Designing a minibinder against a Flavobacterium DinB family protein

Let us begin with a phenylalanine. It sits on a helix of our target, a DinB family protein from Flavobacterium, offering a greasy aromatic ring amid acidic side chains. Our binder is a 94-residue miniprotein. Every structure and binding outcome you will meet here comes from computation, and none from measurement.

The target sequence: MIHFYAYQIEEIIKETKKSHLININWDYSFKSSADKWSKSEVMGHLIDSAINNLRRFTESQFSEKPYLVTAYNQDELVRVNKYQKKKFEDLLKLWCQLNKQIAFILKDVSEEQLKTKINLYDLSICDLEFLIEDYITHMRHHLKQIFEE

The starting binder: SLADKLAKDMRKFRKAEREFKKAGPNFTKELAVDFEEKRHFARRSAYNYLYAAAGGSVSSSSDDDDDAGVTYAPVDPSSSETKKIVAFLKKFLQ

Here is the predicted structure of the unmutated complex.
Amino acid sequence: MIHFYAYQIEEIIKETKKSHLININWDYSFKSSADKWSKSEVMGHLIDSAINNLRRFTESQFSEKPYLVTAYNQDELVRVNKYQKKKFEDLLKLWCQLNKQIAFILKDVSEEQLKTKINLYDLSICDLEFLIEDYITHMRHHLKQIFEE
Amino acid sequence: SLADKLAKDMRKFRKAEREFKKAGPNFTKELAVDFEEKRHFARRSAYNYLYAAAGGSVSSSSDDDDDAGVTYAPVDPSSSETKKIVAFLKKFLQ
């Protein structure tokens, strides 16, 4: 079956760059309260998601099945990486490069590879296609949080 | 409820599936992406229902604006309705 996951990611990259240019003068470090992420911190969370999922999408192709996926501590990663102290433009560049590599890997993923079994958090068995789709859905959600909220 | 959420997502998926099949080999990328997205939401709701039926606690995903932040009531695993839904979902997810 033909799939469009690499295409979707490439289009999201283009759209995100345009949204940043339109909103170049926004204060991406603004925090509405201490317990809410700034737009820069949300982009940092998307960087963490890209790092972890690039690992998952590549390692699952040669690891024992079902491939174990474990959660990561999103709040602590955002804090320790100090995304709040970084320029949004630098975060965007890193996020773009990570997603270009993800799209490159996904461009040639086969139907057989998409059926690779995933042990999701020791709770359920899903497949690599679900993990890829969930990655894209999560990315779209947070990009809306940055540019449409 | 989780059953209501599942029914809604399944309905959206079946509609998108019909539109995608109707287009045949001349489908647009936009139609294919819509089908992929609706299928994903249906599969996610199915996995959530199965988890709840096994005793898990389910909250709505942060990426689902309709139900954001909702914690769903427990599913009764012994009811005949739950058993029918579980059997259907196991076939759907194969």

That phenylalanine is the target's F130, and its acidic neighbours are D127, E129, E133 and D134. The binder lays its second helix across them, with H40, R44 and Y47 against the ring and R39 and R43 pairing with the acids. The start of this helix meets the target's F4, Y5, Y7 and Q8, while a binder loop brings D63 to the target's T137 and H141. Each mutant is built on the best design so far and compared with it, and every swap is in the binder.

1. E30D, A32G and R39K together give a poorer predicted binder, with no reliable pose. In the second helix, E30 only grazes the target's Y7, A32 rests on its F4, and R39 bonds to its Y5, E129 and E133. Glycine may loosen the helix and lysine may fall short of arginine's partners, but we cannot separate the causes.

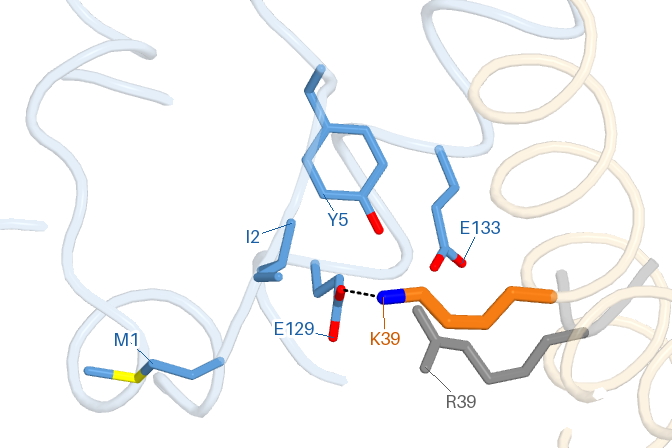
R39K near the target's Y5, E129 and E133, with the old side chain gray, the new one orange and target residues blue. Here and below, any dashes link polar atoms that lie close in one sampled model; a bond that most other predictions lack is treated as absent in the text.

2. Y47F is expected to reduce affinity. The tyrosine lies against the target's C126 and F130, and without its hydroxyl the binder cannot be placed with confidence. Since phenylalanine keeps the ring, the contacts leave this result unexplained.

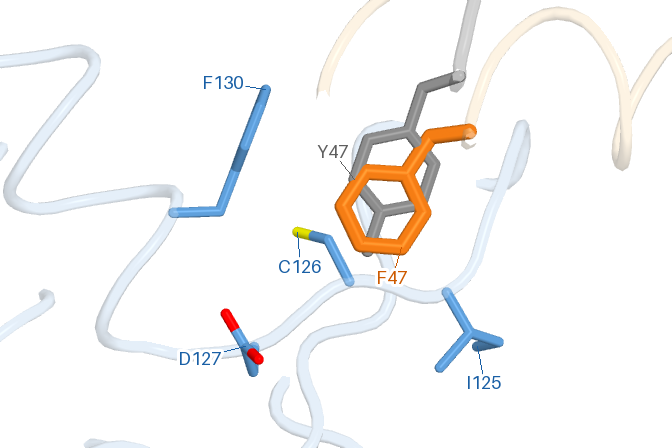
Y47F beside the target's I125, C126, D127 and F130.

3. The combination of K29N, E30F and R39Q is predicted to be harmful, and its pose is uncertain. Asparagine shortens the side chain that covers the target's F4 and Y7, and glutamine cannot form R39's salt bridges. Either could matter, as could the bulky newcomer at position 30.

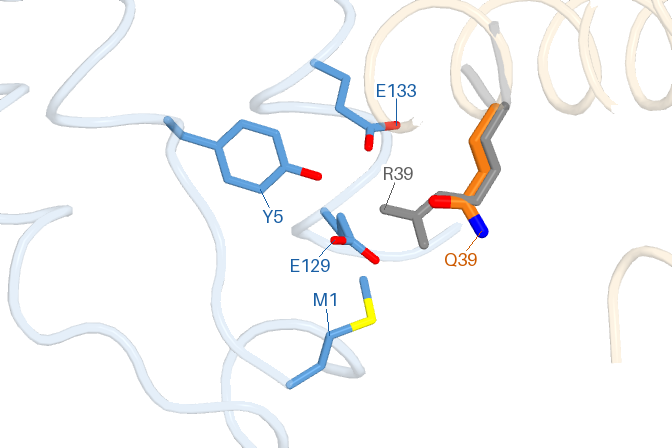
R39Q, laid onto the earlier pose, near the target's Y5, E129 and E133.

4. With F27Y, A32G and R43A, we get a much poorer predicted binder and no dependable pose. The loop residue F27 and the helical A32 both touch the target's F4, while R43 pairs with its D127. Disturbing separate parts of the interface at once may be too much.

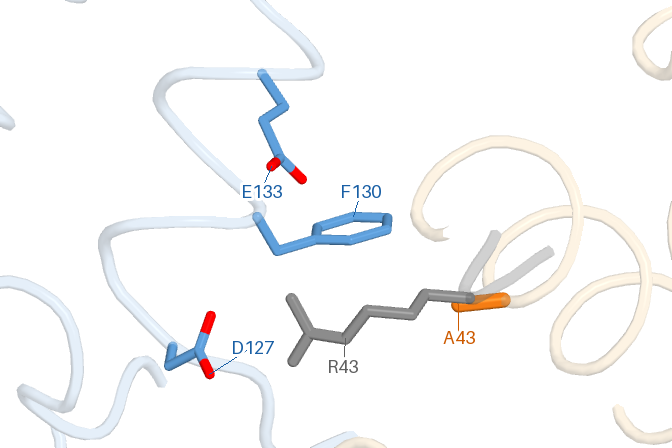
R43A, laid onto the earlier pose, with the target's D127, F130 and E133.

5. K29E with D63E is inferior by the score, and the model settles on no clear placement. D63 already sits near a like charge, the target's D134, and glutamate preserves that problem. K29E adds another acid facing an acid-rich target, so repulsion is a plausible cause.

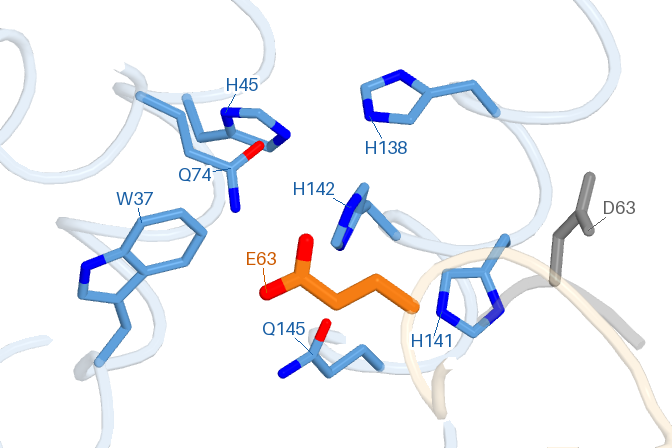
D63E, laid onto the earlier pose, near the target's H138, H141 and H142.

6. A32F is predicted to be tolerated. The larger side chain trades the target's F4 for its Q8, and the pose shifts. Binder K29, V33 and H40 find new contacts with the target's E15, R140 and D134, while others around F4, Y7 and Q8 disappear. Gains and losses seem to cancel, and we stay with the starting design.

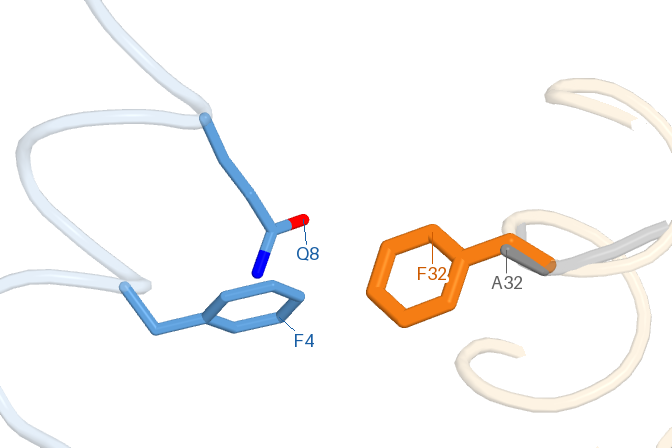
A32F with the target's F4 and Q8, the old binder laid onto the new pose.

7. Y51H is expected to enhance affinity. Near the far end of the second helix, tyrosine leans on the target's L123, whereas histidine only brushes it. Binder D63 also loses touch with the target's T137. Perhaps a smaller, more polar ring suits this edge, though the contacts show no obvious gain. We carry H51 forward.

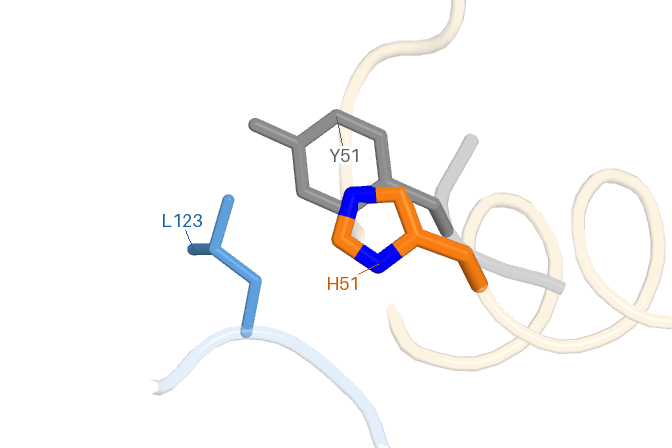
Y51H next to the target's L123.

8. R44V makes a poorer predicted binder. Valine still touches the target's F130, and binder R43 now joins it there, so the ring stays covered. The likelier cost is losing a positive charge near the target's acids, or putting a branched side chain into a helix. R44 stays.

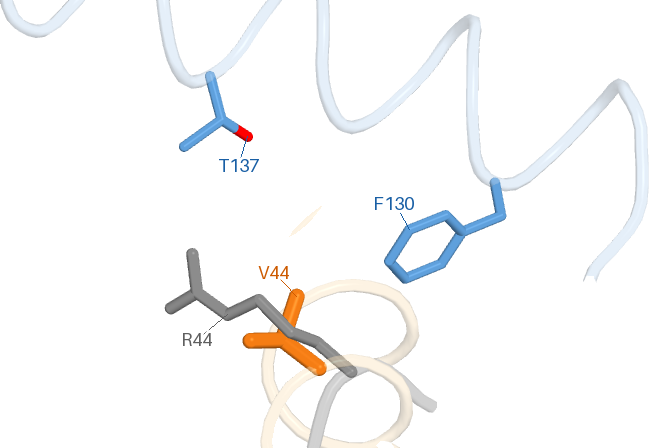
R44V with the target's F130 and T137.

9. F41E and R43E are predicted to be severely damaging as a pair, leaving no trustworthy pose. F41 rests on the target's T137, and R43 pairs with its D127. Both become acids facing an acidic surface, which probably replaces packing and attraction with repulsion.

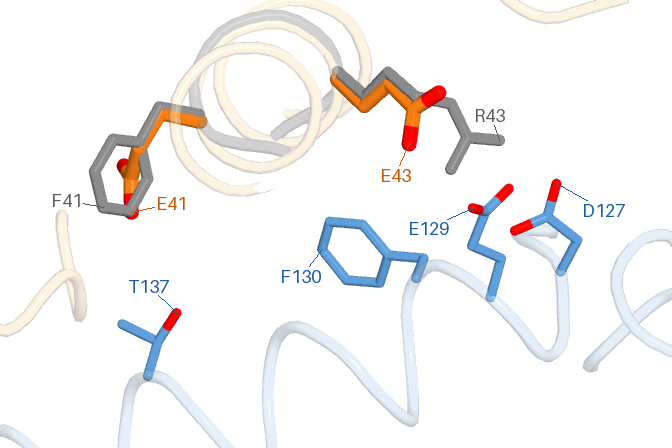
R43E and F41E, laid onto the earlier pose, near the target's D127, E129, F130 and T137.

10. K29Y with D63Y yields a far better predicted binder. Y29 keeps the lysine's contacts with the target's F4 and Y7, extends over Q8 and E11, and hydrogen-bonds to R140. In the loop, where D63 has no lasting contact, Y63 lies against the target's T137, H138 and H141 and hydrogen-bonds to D134. Elsewhere, binder H40 gains a bond to D134, while F27 leaves the target's F4 and E36 loses its bond to that residue's backbone. Tyrosine offers a broad ring and a polar tip, which seems to suit both mixed surfaces. We cannot divide the credit, and both swaps enter the best design so far.

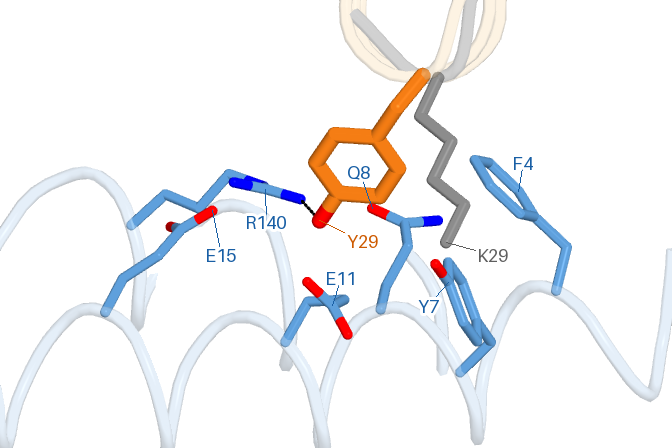
K29Y among the target's F4, Y7, Q8, E11 and R140, the old binder laid onto the new pose.

11. Y47L plus Y63W is predicted to be harmless, though no improvement. Leucine holds the target's F130 but lets go of I125 and C126. Tryptophan covers the target's T137, H138 and H141 without the bond to D134. Binder R39 and R43 also lose salt bridges, to E129 and D127 respectively. Nonpolar bulk apparently suffices in this combination, but we keep the tyrosines.

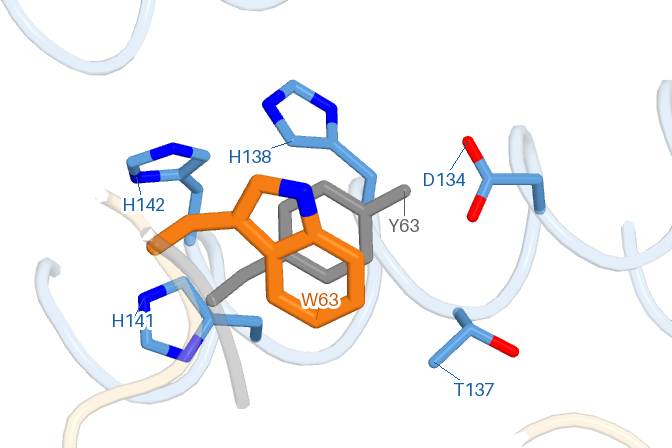
Y63W beside the target's D134, T137, H138 and H141.

12. Taken together, D34K, R43K and L89A are predicted to be advantageous. Only position 43 touches the target: arginine pairs with its D127 and E133, while lysine keeps E133 and lies along F130. D34K, in the second helix, makes the binder more positive, which may help at a distance, and L89A is in the third helix. No swap is isolated, and all three go forward.

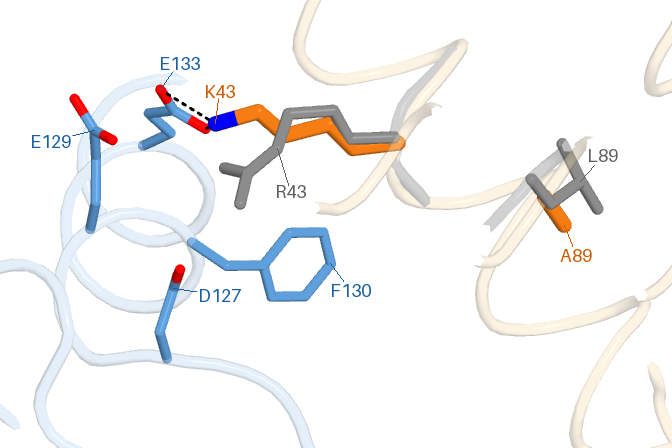
R43K and L89A, shown with the target's D127, E129, F130 and E133.

13. K38A leaves predicted affinity essentially unchanged. Although this position belongs to the binding helix, neither lysine nor alanine makes a persistent contact with the target. We retain K38.

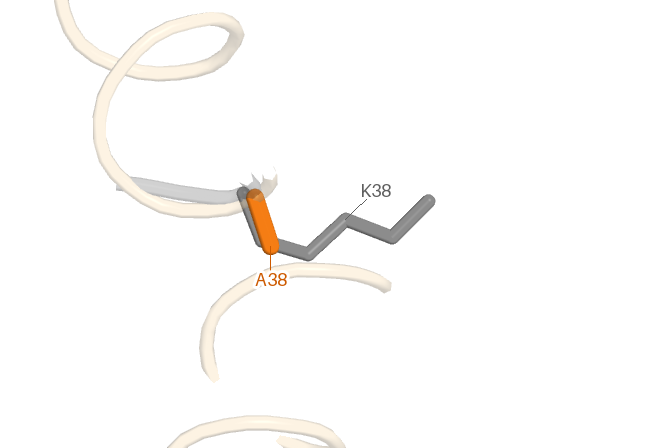
K38A, with no target residue close enough to draw.

14. For K15A, the prediction is neutral. It lies in the first helix, off the interface before and after, so this particular charge seems dispensable. The swap is not adopted.

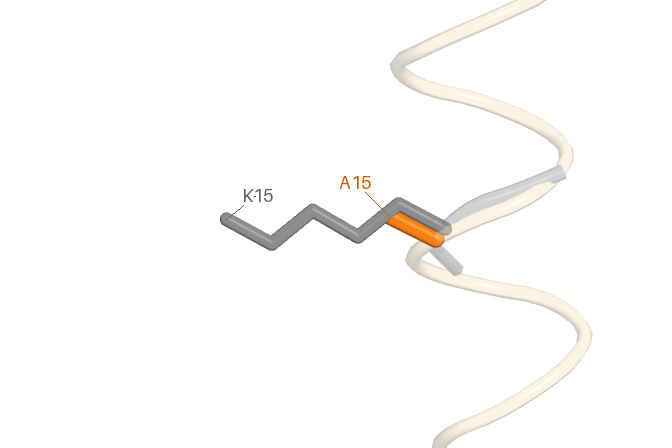
K15A, with no target residue near enough to appear.

15. D9K, F27A and A54E are predicted to be tolerated, without benefit. Position 9, in the first helix, makes no steady contact, and by now neither does F27. E54 merely skims the target's S124, and binder H40 picks up a hydrogen bond to its E133. These peripheral swaps are left behind.

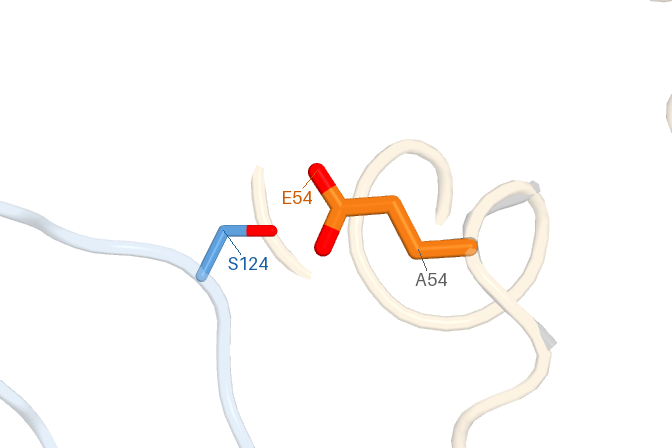
A54E near the target's S124.

16. H40Y, K43N and R44Q are expected to reduce affinity sharply, and no convincing pose emerges. All three original residues touch the target's F130. H40 also hydrogen-bonds to its D134, while K43 and R44 pair with E133 and D134 respectively. Removing both charges while enlarging the central residue probably undoes this cluster.

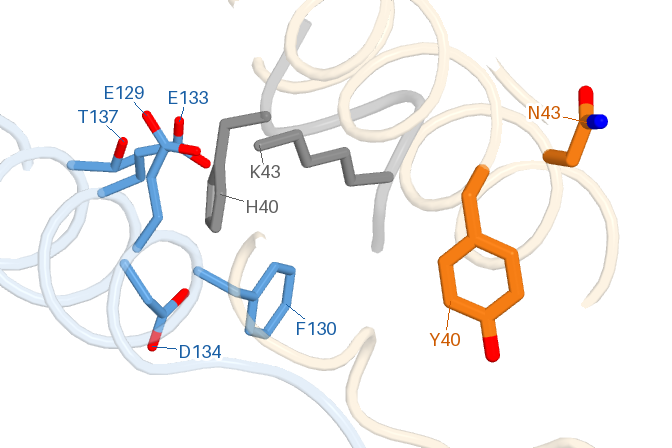
H40Y and K43N, laid onto the earlier pose, near the target's F130, E133, D134 and T137.

17. The mutant with R39Y, Y47R and Y63W is far inferior by the score. Y39 loses the salt bridge to the target's E133 and finds no replacement. R47 still meets the target's C126 and F130 and bonds to the backbone of I125. W63 keeps the loop's packing, exchanging the bond to D134 for a backbone bond to the target's H141. Since W63 was tolerated alongside L47, suspicion falls on the other swaps.

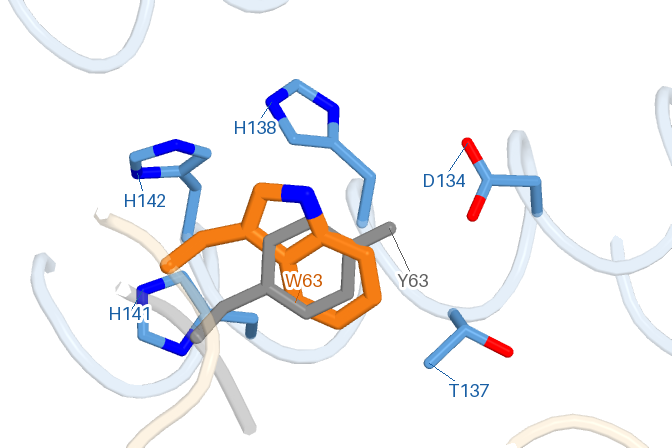
Y63W against the target's D134, T137, H138, H141 and H142.

18. On its own, R39Y is predicted to be harmful. Arginine pairs with the target's E133, whereas tyrosine holds on to nothing, which suggests that the salt bridge matters. The loss is smaller than in the previous mutant, so the other swaps there probably added to it.

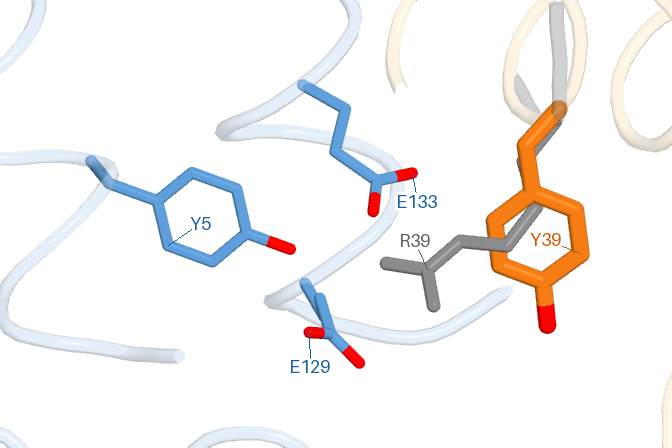
R39Y near the target's Y5, E129 and E133.

The best design overall is mutant 12, carrying K29Y, D34K, R43K, Y51H, D63Y and L89A. It is a far better predicted binder than the start, and its interface is modelled with confidence. In that model, H51 both touches the target's L123 and hydrogen-bonds to its backbone.

The final binder: SLADKLAKDMRKFRKAEREFKKAGPNFTYELAVKFEEKRHFAKRSAYNYLHAAAGGSVSSSSYDDDDAGVTYAPVDPSSSETKKIVAFAKKFLQ

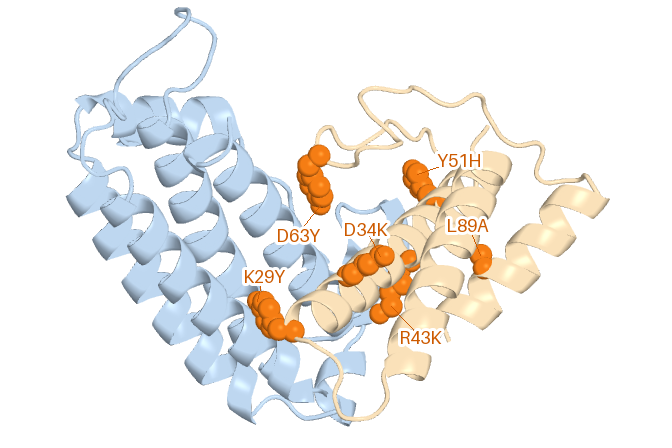
The whole final complex, with the target pale blue, the binder pale orange and the side chains that differ from the start as orange spheres.

So what does this target want? At the centre, the predictions favor long, positive side chains that can cover its F130 or reach its E133 and D134: arginine at binder positions 39 and 44, and lysine or arginine at 43. They favor keeping H40 among these, with F41 on the target's T137 and tyrosine at 47 over its C126 and F130.

On the flanks, the predictions favor tyrosines at binder positions 29 and 63, tested as a pair, one spanning the target's F4, Y7 and R140, the other its D134, T137, H138 and H141. Histidine is preferred to tyrosine at 51, while positions such as 15 and 38 leave room for change. What they advise against is placing acids opposite the acidic patch, stripping away the central positive charges and, less certainly, putting glycine in the binding helix.